Mutating a nanobody against a PadR-family regulator

The target was an Acidobacterial PadR-family transcriptional regulator from Nocardia.

Target sequence: MRITPTVASVLREFLEDPSRSRYGFELMKCCEIPSGSLYPILARLERAAWIIGQSESIDPVKEGRPPRKHYRLTETGTVAARAALANFSAHLDKLSARLRLPVTD

Starting nanobody, numbered sequentially rather than by an antibody scheme: EVQLQASGGGLVQAGGSLRLSCAASRSISRFKLTGWYRQAPGKQRELVASITTIGTTFYPDSVKGRFAISRDNAENTVYLQMNSLKPEDTAVYYCNTIMNGIQRFWGQGTQVTVSS

Structure prediction before any mutation:
Amino acid sequence: MRITPTVASVLREFLEDPSRSRYGFELMKCCEIPSGSLYPILARLERAAWIIGQSESIDPVKEGRPPRKHYRLTETGTVAARAALANFSAHLDKLSARLRLPVTD
Amino acid sequence: EVQLQASGGGLVQAGGSLRLSCAASRSISRFKLTGWYRQAPGKQRELVASITTIGTTFYPDSVKGRFAISRDNAENTVYLQMNSLKPEDTAVYYCNTIMNGIQRFWGQGTQVTVSS
């Protein structure tokens, strides 16, 4: 999985609480990214089975809206995301040393 | 309801191999993610391998290169080939699967013991 800063932000949000499900709109707000960037990322994570998407368990007639899709890390995704973020952080540290930039995060 | 039966455990010398089987009571074509886990006494259960419906696999570093997960849709079985076994691999091994997005089903465990 290629890790960009945007992908890293999404993974960090999931890892804040791996057992918590998130809606796409929450991830857009928390990570400050538009839907056009978010949903391709979610599709890649779903394809790799790092996350599972599921529709809400609601009665659409009673609630007056369709079920929304939310996402949660799998155990595979939790282990893989932690490793990917560690590698990403190591890469940023290496680049900062070459360019004499402050290390972020 | 899905029933999973883990089998193939036993006693083996270090450096040896074992093949575990996870037989399902239903077609595994709907298993979104199937995983093998292990639990040693006094330790938390940990993931050792997983496989998706389309055959994508994942391994943590502790077993990468030594363990291989595979699936056989015709036999409704998921396998774990364990090679170059170490005493640290001694544990009860379990399989599980995720269906319908969120529903997780666990199988009974099989004991693997690796002697030095």

All structures and binding effects described here were computed, and none was measured.

1. Binder Ile54 in CDR2 was mutated to Pro, and Ile102 in CDR3 to Phe. Neither isoleucine had assignable contacts, because the starting nanobody could not be placed reliably on the target. The pair was predicted to be highly advantageous and became the parent sequence. Phe102 lay against target Ser21, Ile52, Gln54, His70, Tyr71 and Arg72, while Pro54 made no consistent contact. The ring plausibly anchored CDR3 on the target's strands, although the two mutations were not separated here.

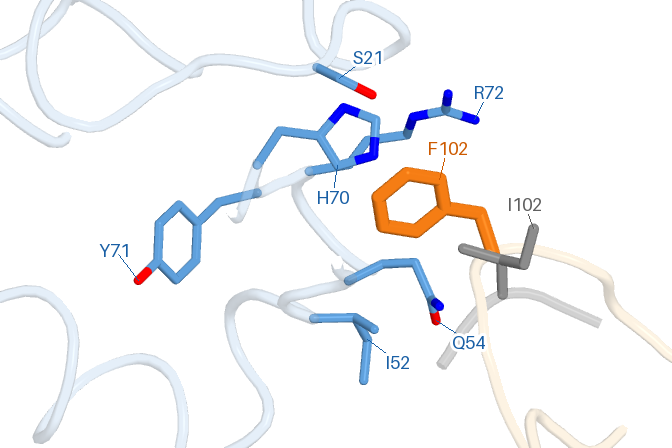
Ile102 to Phe, with the old side chain in gray, the new one in orange, and target Ser21, Ile52, Gln54, His70, Tyr71 and Arg72 in blue. Each close-up shows one of several predicted models, with close polar atoms joined by dashes; the text counts only contacts that most of the models share.

2. This step combined Leu33 to Thr in CDR1 with Thr52 to Leu in CDR2. Leu33 had rested on target Ala49 and Thr74, and Thr52 had grazed target Ala48 and Ala49. The variant was predicted to bind far worse. No dependable binding mode remained, and either lost packing at 33 or added bulk at 52 could have been responsible.

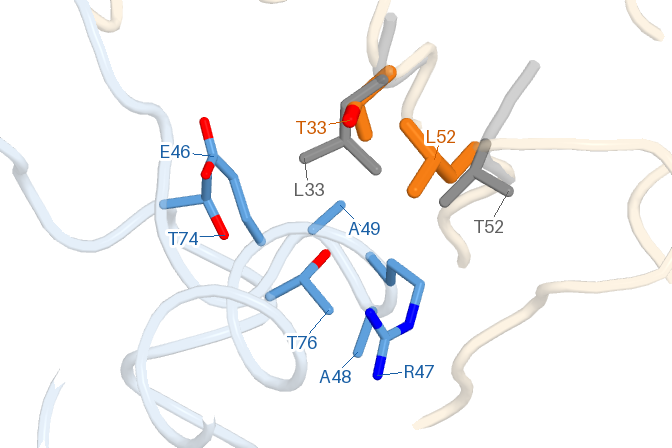
Leu33 to Thr and Thr52 to Leu, overlaid on the parent pose near target Ala48, Ala49 and Thr74.

3. Binder Phe58, a CDR2 residue lying against Thr76, Val79 and Ala80 of a target helix, was changed to Asn. The mutation was predicted to be severely damaging. The nanobody lost its defined position, probably because a small polar amide could not cover this largely nonpolar patch as the ring had.

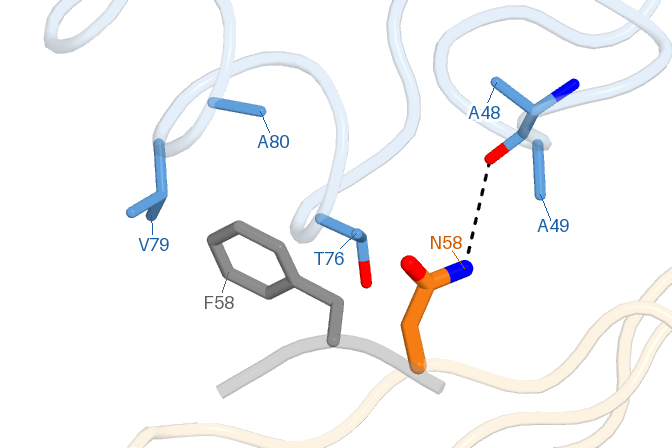
Phe58 to Asn, shown with target Thr76, Val79 and Ala80.

4. The same Phe58, with its contacts to target Thr76, Val79 and Ala80, was next mutated to Glu. This variant was expected to be a much weaker binder. Its placement was uncertain. Keeping the parent's pose would presumably have meant stripping water from a carboxylate beside valine and alanine, which offer no compensating charge.

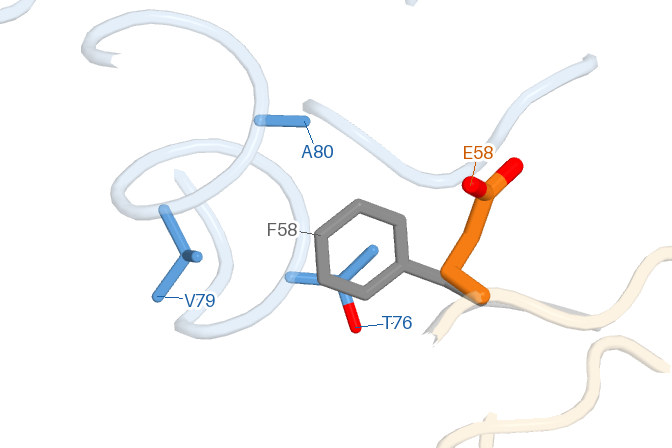
Phe58 to Glu, overlaid on the parent pose beside target Thr76, Val79 and Ala80.

5. Leu33 to Phe replaced the binder side chain that sat against target Ala49 and Thr74. By the score, the result was far inferior to the parent sequence. No reliable complex emerged. Since both residues are hydrophobic, the likely difficulty was shape, with a rigid ring fitting poorly where leucine had sat.

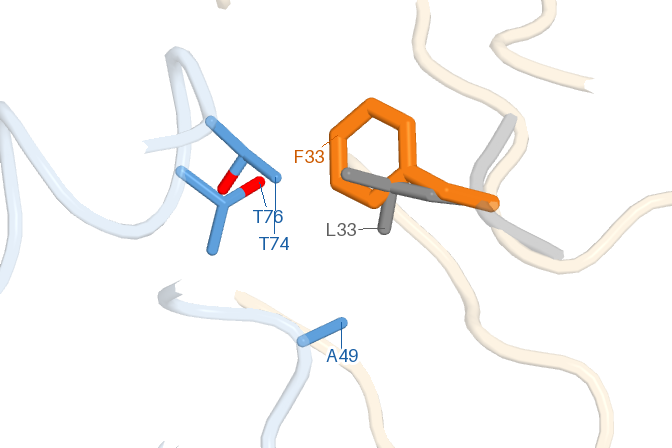
Leu33 to Phe, superimposed on the parent pose with target Ala49, Thr74 and Thr76.

6. Binder Thr52, in light contact with target Ala48 and Ala49, was mutated to Leu on its own. Predicted binding was far worse. The pose became uncertain, which suggested little room for a larger side chain or a role for threonine in shaping CDR2. This mutation was enough to account for step 2, leaving the effect of Leu33 to Thr unknown.

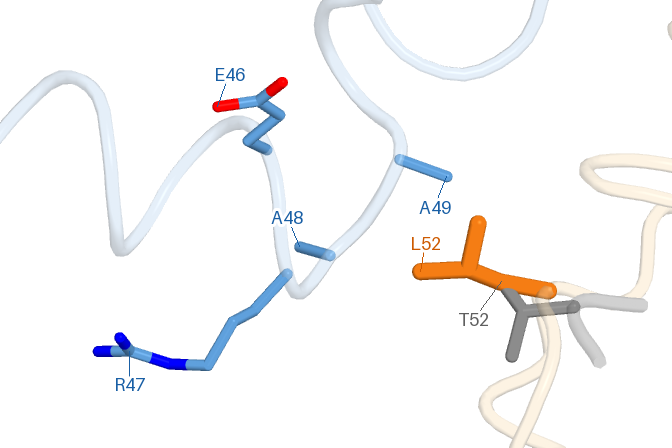
Thr52 to Leu, superimposed on the parent pose near target Glu46, Arg47, Ala48 and Ala49.

7. Leu33 to Met was paired with Gly101 to Asn in CDR3. The leucine had contacted target Ala49 and Thr74, and the glycine backbone had hydrogen-bonded to target Gln54. Together the mutations were predicted to be very damaging. The variant had no trustworthy pose. Flexible methionine may have packed less well, or asparagine may have altered the loop, but neither effect was isolated.

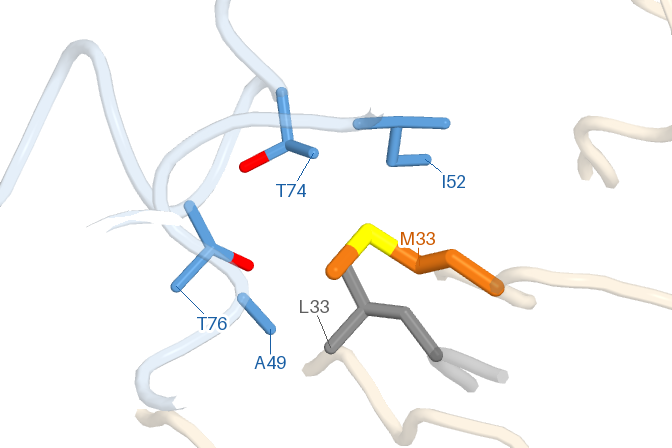
Leu33 to Met, shown with target Ala49, Ile52, Thr74 and Thr76.

8. Binder Ser50 in CDR2 was changed to Asn, and Arg104 in CDR3 to Gln. Ser50 had formed a hydrogen bond with target Thr76, while Arg104 had brushed target Leu73, Thr74 and Glu75. A much weaker binder was expected from this pair. The nanobody could no longer be positioned with confidence. Crowding at Thr76 and loss of a positive charge near Glu75 were both possible causes.

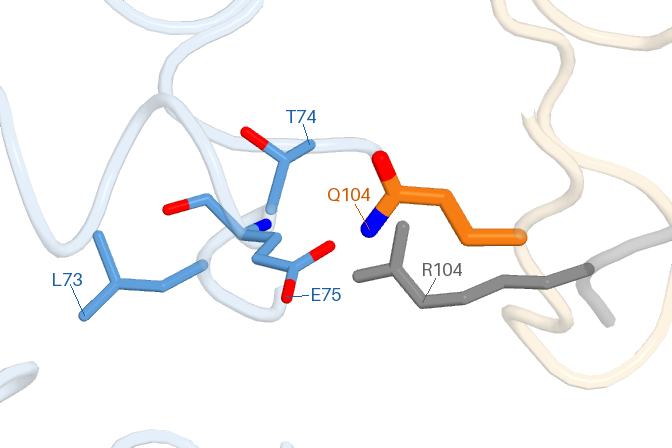
Arg104 to Gln, beside target Leu73, Thr74 and Glu75.

9. Thr56 to Ile altered a CDR2 residue that had no consistent contact with the target. The variant was predicted to bind better and became the parent sequence. Ile56 leaned on target Arg47. Isoleucine keeps threonine's branched shape while adding nonpolar surface, which may have suited the hydrocarbon stretch of the arginine side chain.

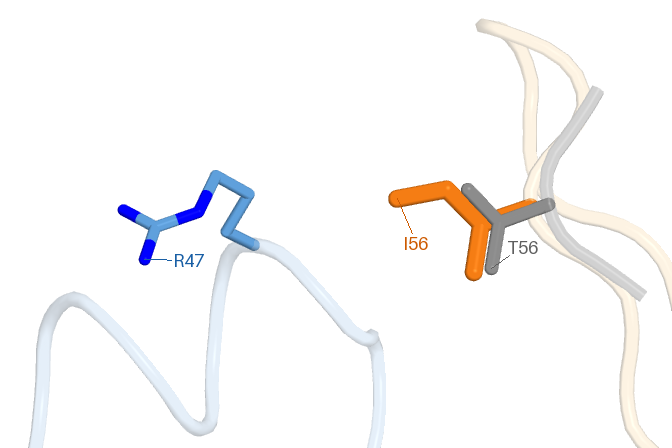
Thr56 to Ile, shown with target Arg47.

10. Binder Ile98 in CDR3, which touched target Ile52, was mutated to Trp. The change was predicted to be advantageous and was carried forward in the parent sequence. Trp98 reached both Ile52 and Thr74 of the target. Binder Tyr37 gained a hydrogen bond to target Glu75, and Phe102 regained contacts with target Ser21 and Tyr71, first seen in step 1. The broad indole probably filled space and helped seat its neighbors.

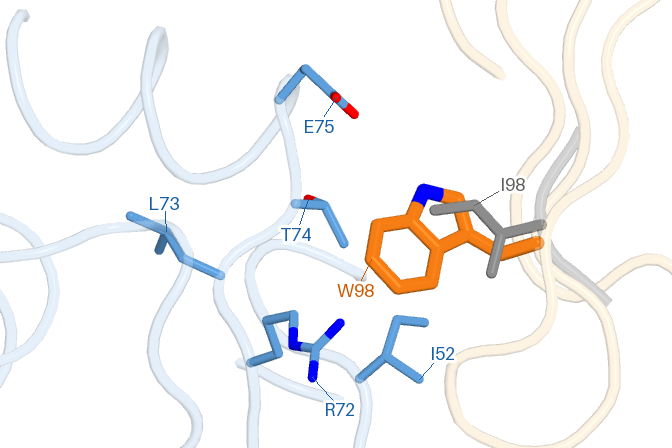
Ile98 to Trp, among target Ile52, Arg72, Leu73, Thr74 and Glu75.

11. Ser50 to Asp changed the binder's hydrogen-bond partner for target Thr76. The variant was far inferior by the score. Asp50 still bonded to Thr76, so the contacts did not explain the drop. One possibility was the cost of partly burying a charge where a small neutral hydroxyl had served.

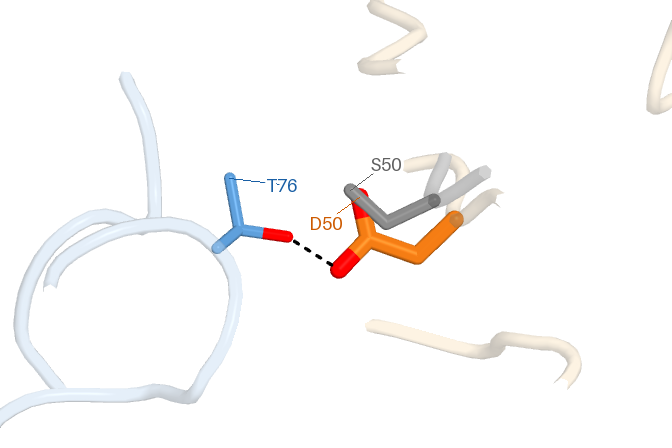
Ser50 to Asp, next to target Thr76.

12. Binder Gly101, which by now only skimmed target Ile52, Gly53 and Gln54, was mutated to Glu. This nanobody was predicted to bind far worse. It adopted a different pose, with Glu101 against target Arg68 and hydrogen-bonded to the backbone of target Lys69. A long, charged side chain may have been incompatible with the loop's original seat on the strand.

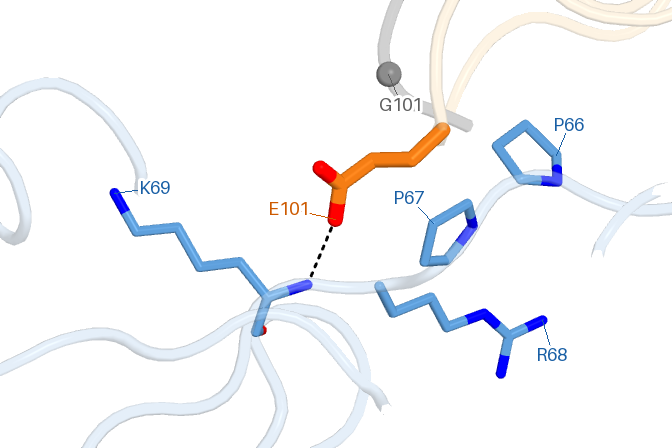
Gly101 to Glu, with the parent overlaid on the variant's pose near target Pro66, Pro67, Arg68 and Lys69.

13. Thr53, a CDR2 residue without a stable partner on the target, was changed to Gln. The mutation was predicted to be tolerated, with about the same result as the parent sequence, and was not kept. Gln53 also found no partner, consistent with a position outside the interface. Binder Lys32 lost its contact with target Ile52 at no evident cost.

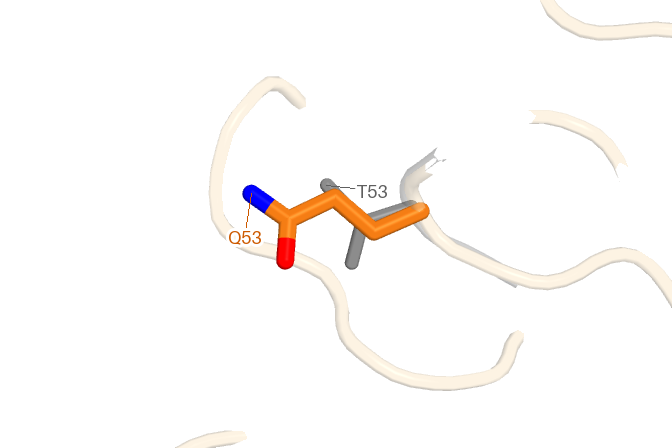
Thr53 to Gln, with no target residue near enough to be drawn.

14. Phe58 to Tyr added a hydroxyl to the binder ring covering target Thr76, Val79 and Ala80. The variant was expected to be a weaker binder. Tyr58 kept those contacts and Trp98 gained one with target Arg72, but target Glu75 lost its hydrogen bond with binder Tyr37 and its packing with binder Leu47. Accommodating the hydroxyl may have shifted the framework, although keeping a ring cost less than Asn or Glu had.

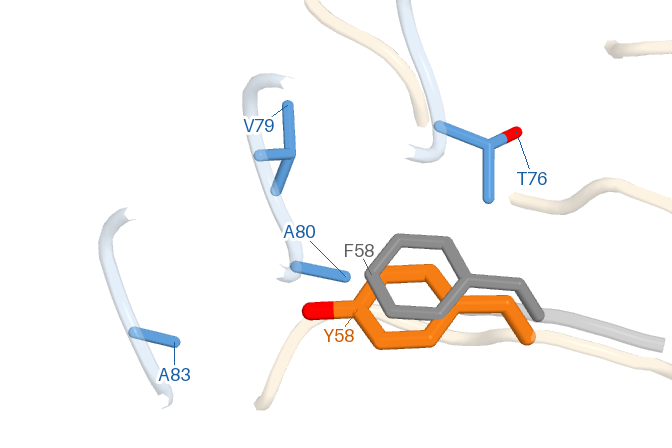
Phe58 to Tyr, beside target Thr76, Val79, Ala80 and Ala83.

15. Binder Trp98, which spanned target Ile52 and Thr74, was mutated to Leu. The predicted effect was strongly damaging. Leu98 touched the same residues, but Phe102 lost contact with target Ser21 and Tyr71. This suggested that tryptophan's size and shape helped hold the rest of CDR3 in place.

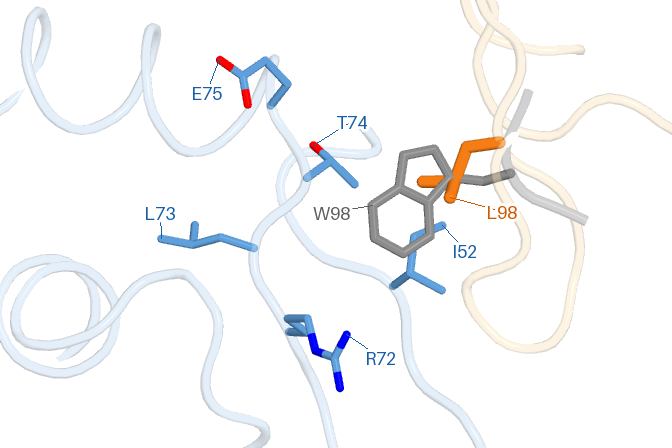
Trp98 to Leu, shown with target Ile52, Arg72 and Thr74.

16. Phe102 to Lys replaced the binder ring nestled among target Ser21, Ile52, Gln54, His70, Tyr71 and Arg72. Binding was predicted to be far worse. Lys102 retained only a glancing contact with Gln54. A flexible, charged chain apparently could not substitute for the flat aromatic surface, which supported a major role for Phe102 in step 1.

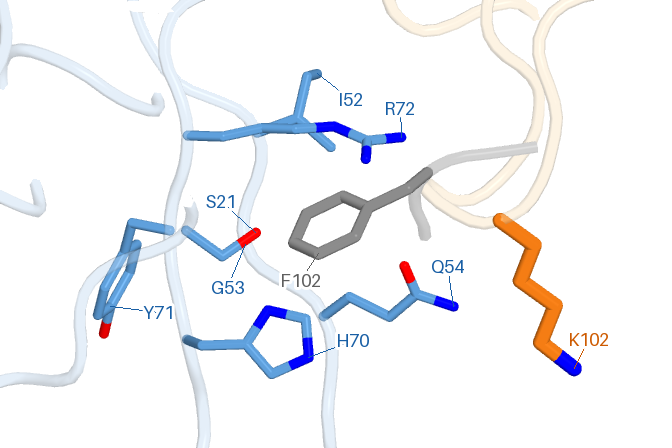
Phe102 to Lys, among target Ser21, Ile52, Gln54, His70, Tyr71 and Arg72.

17. In CDR3, Trp98 was returned to Ile and Met99 was changed to Leu. Trp98 had covered target Ile52 and Thr74, whereas Met99 had no lasting contact. The double mutant was inferior by the score. Ile98 scarcely reached those residues, and Leu99 stayed uninvolved. The hydrogen bond from Tyr37 to target Glu75 disappeared, as did the Phe102 contact with target Ser21. This largely reversed step 10 and pointed to the missing indole, though Leu99 could have contributed.

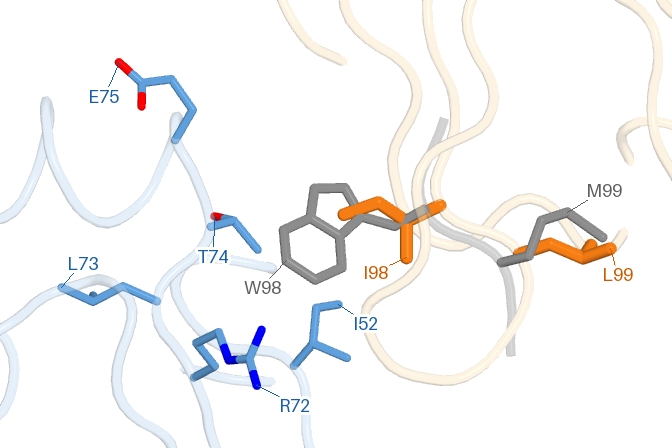
Trp98 to Ile and Met99 to Leu, with target Ile52, Thr74 and Glu75.

18. Gly101 to Val put a branched side chain where the binder lightly touched target Ile52, Gly53 and Gln54. The variant was predicted to bind worse. Val101 pressed against those residues and target Arg72, and its backbone hydrogen-bonded to Gln54 and Arg72. Binder Trp98 and Asn100 also gained contacts, with Arg72 and Gln54 respectively. However, Phe102 lost target Ser21, Ile52 and Tyr71, and disturbing that ring probably outweighed the additions.

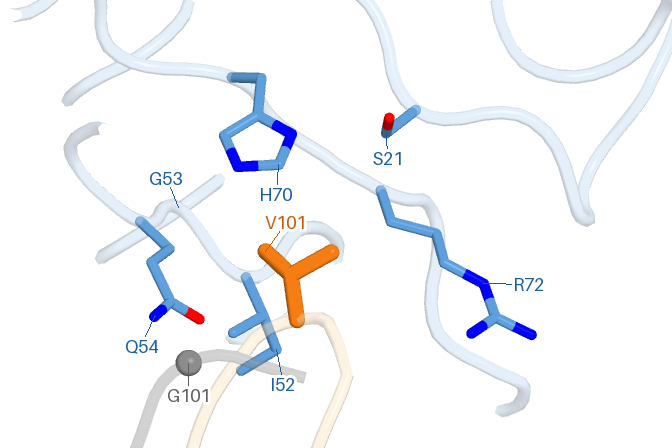
Gly101 to Val, near target Ile52, Gly53, Gln54 and Arg72.

The best design was the parent sequence established in step 10, carrying Ile54 to Pro, Thr56 to Ile, Ile98 to Trp and Ile102 to Phe. It was predicted to bind far better than the starting nanobody, with a confidently modelled interface.

Final sequence: EVQLQASGGGLVQAGGSLRLSCAASRSISRFKLTGWYRQAPGKQRELVASITTPGITFYPDSVKGRFAISRDNAENTVYLQMNSLKPEDTAVYYCNTWMNGFQRFWGQGTQVTVSS

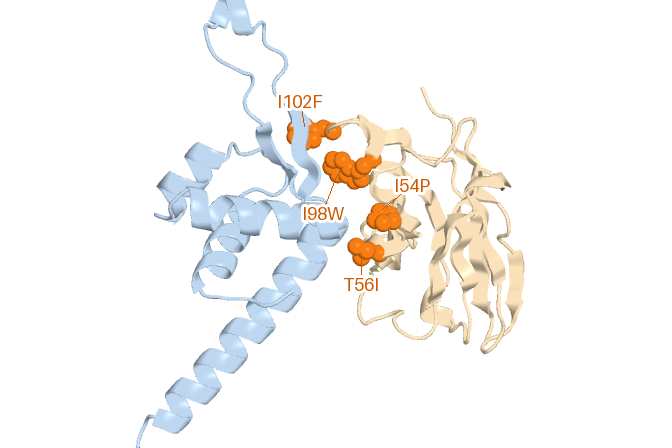
The final complex, with the target in pale blue, the binder in pale orange and the side chains that differ from the start as orange spheres.

Against this target, the predictions favored an interface carried by aromatic binder residues: Phe102 on the strand surface around target Ile52, Gln54 and His70 to Arg72, Trp98 across target Ile52 and Thr74, and Phe58 on the target helix at Thr76, Val79 and Ala80. Around these, they favored leucine at binder position 33, a small neutral serine at 50 to bond with target Thr76, threonine at 52, nonpolar isoleucine at 56 and glycine at 101. In the final model, target Glu75 was held by a hydrogen bond from binder Tyr37, packing from Leu47 and a salt bridge from Arg104.

The predictions disfavored charge at binder positions 50, 58, 101 and 102, a ring at 33, the bulkier leucine at 52, smaller aliphatic residues at 98 and even an added hydroxyl at 58. Extra contacts were not favored when they came at the expense of those made by binder Phe102 or those around target Glu75.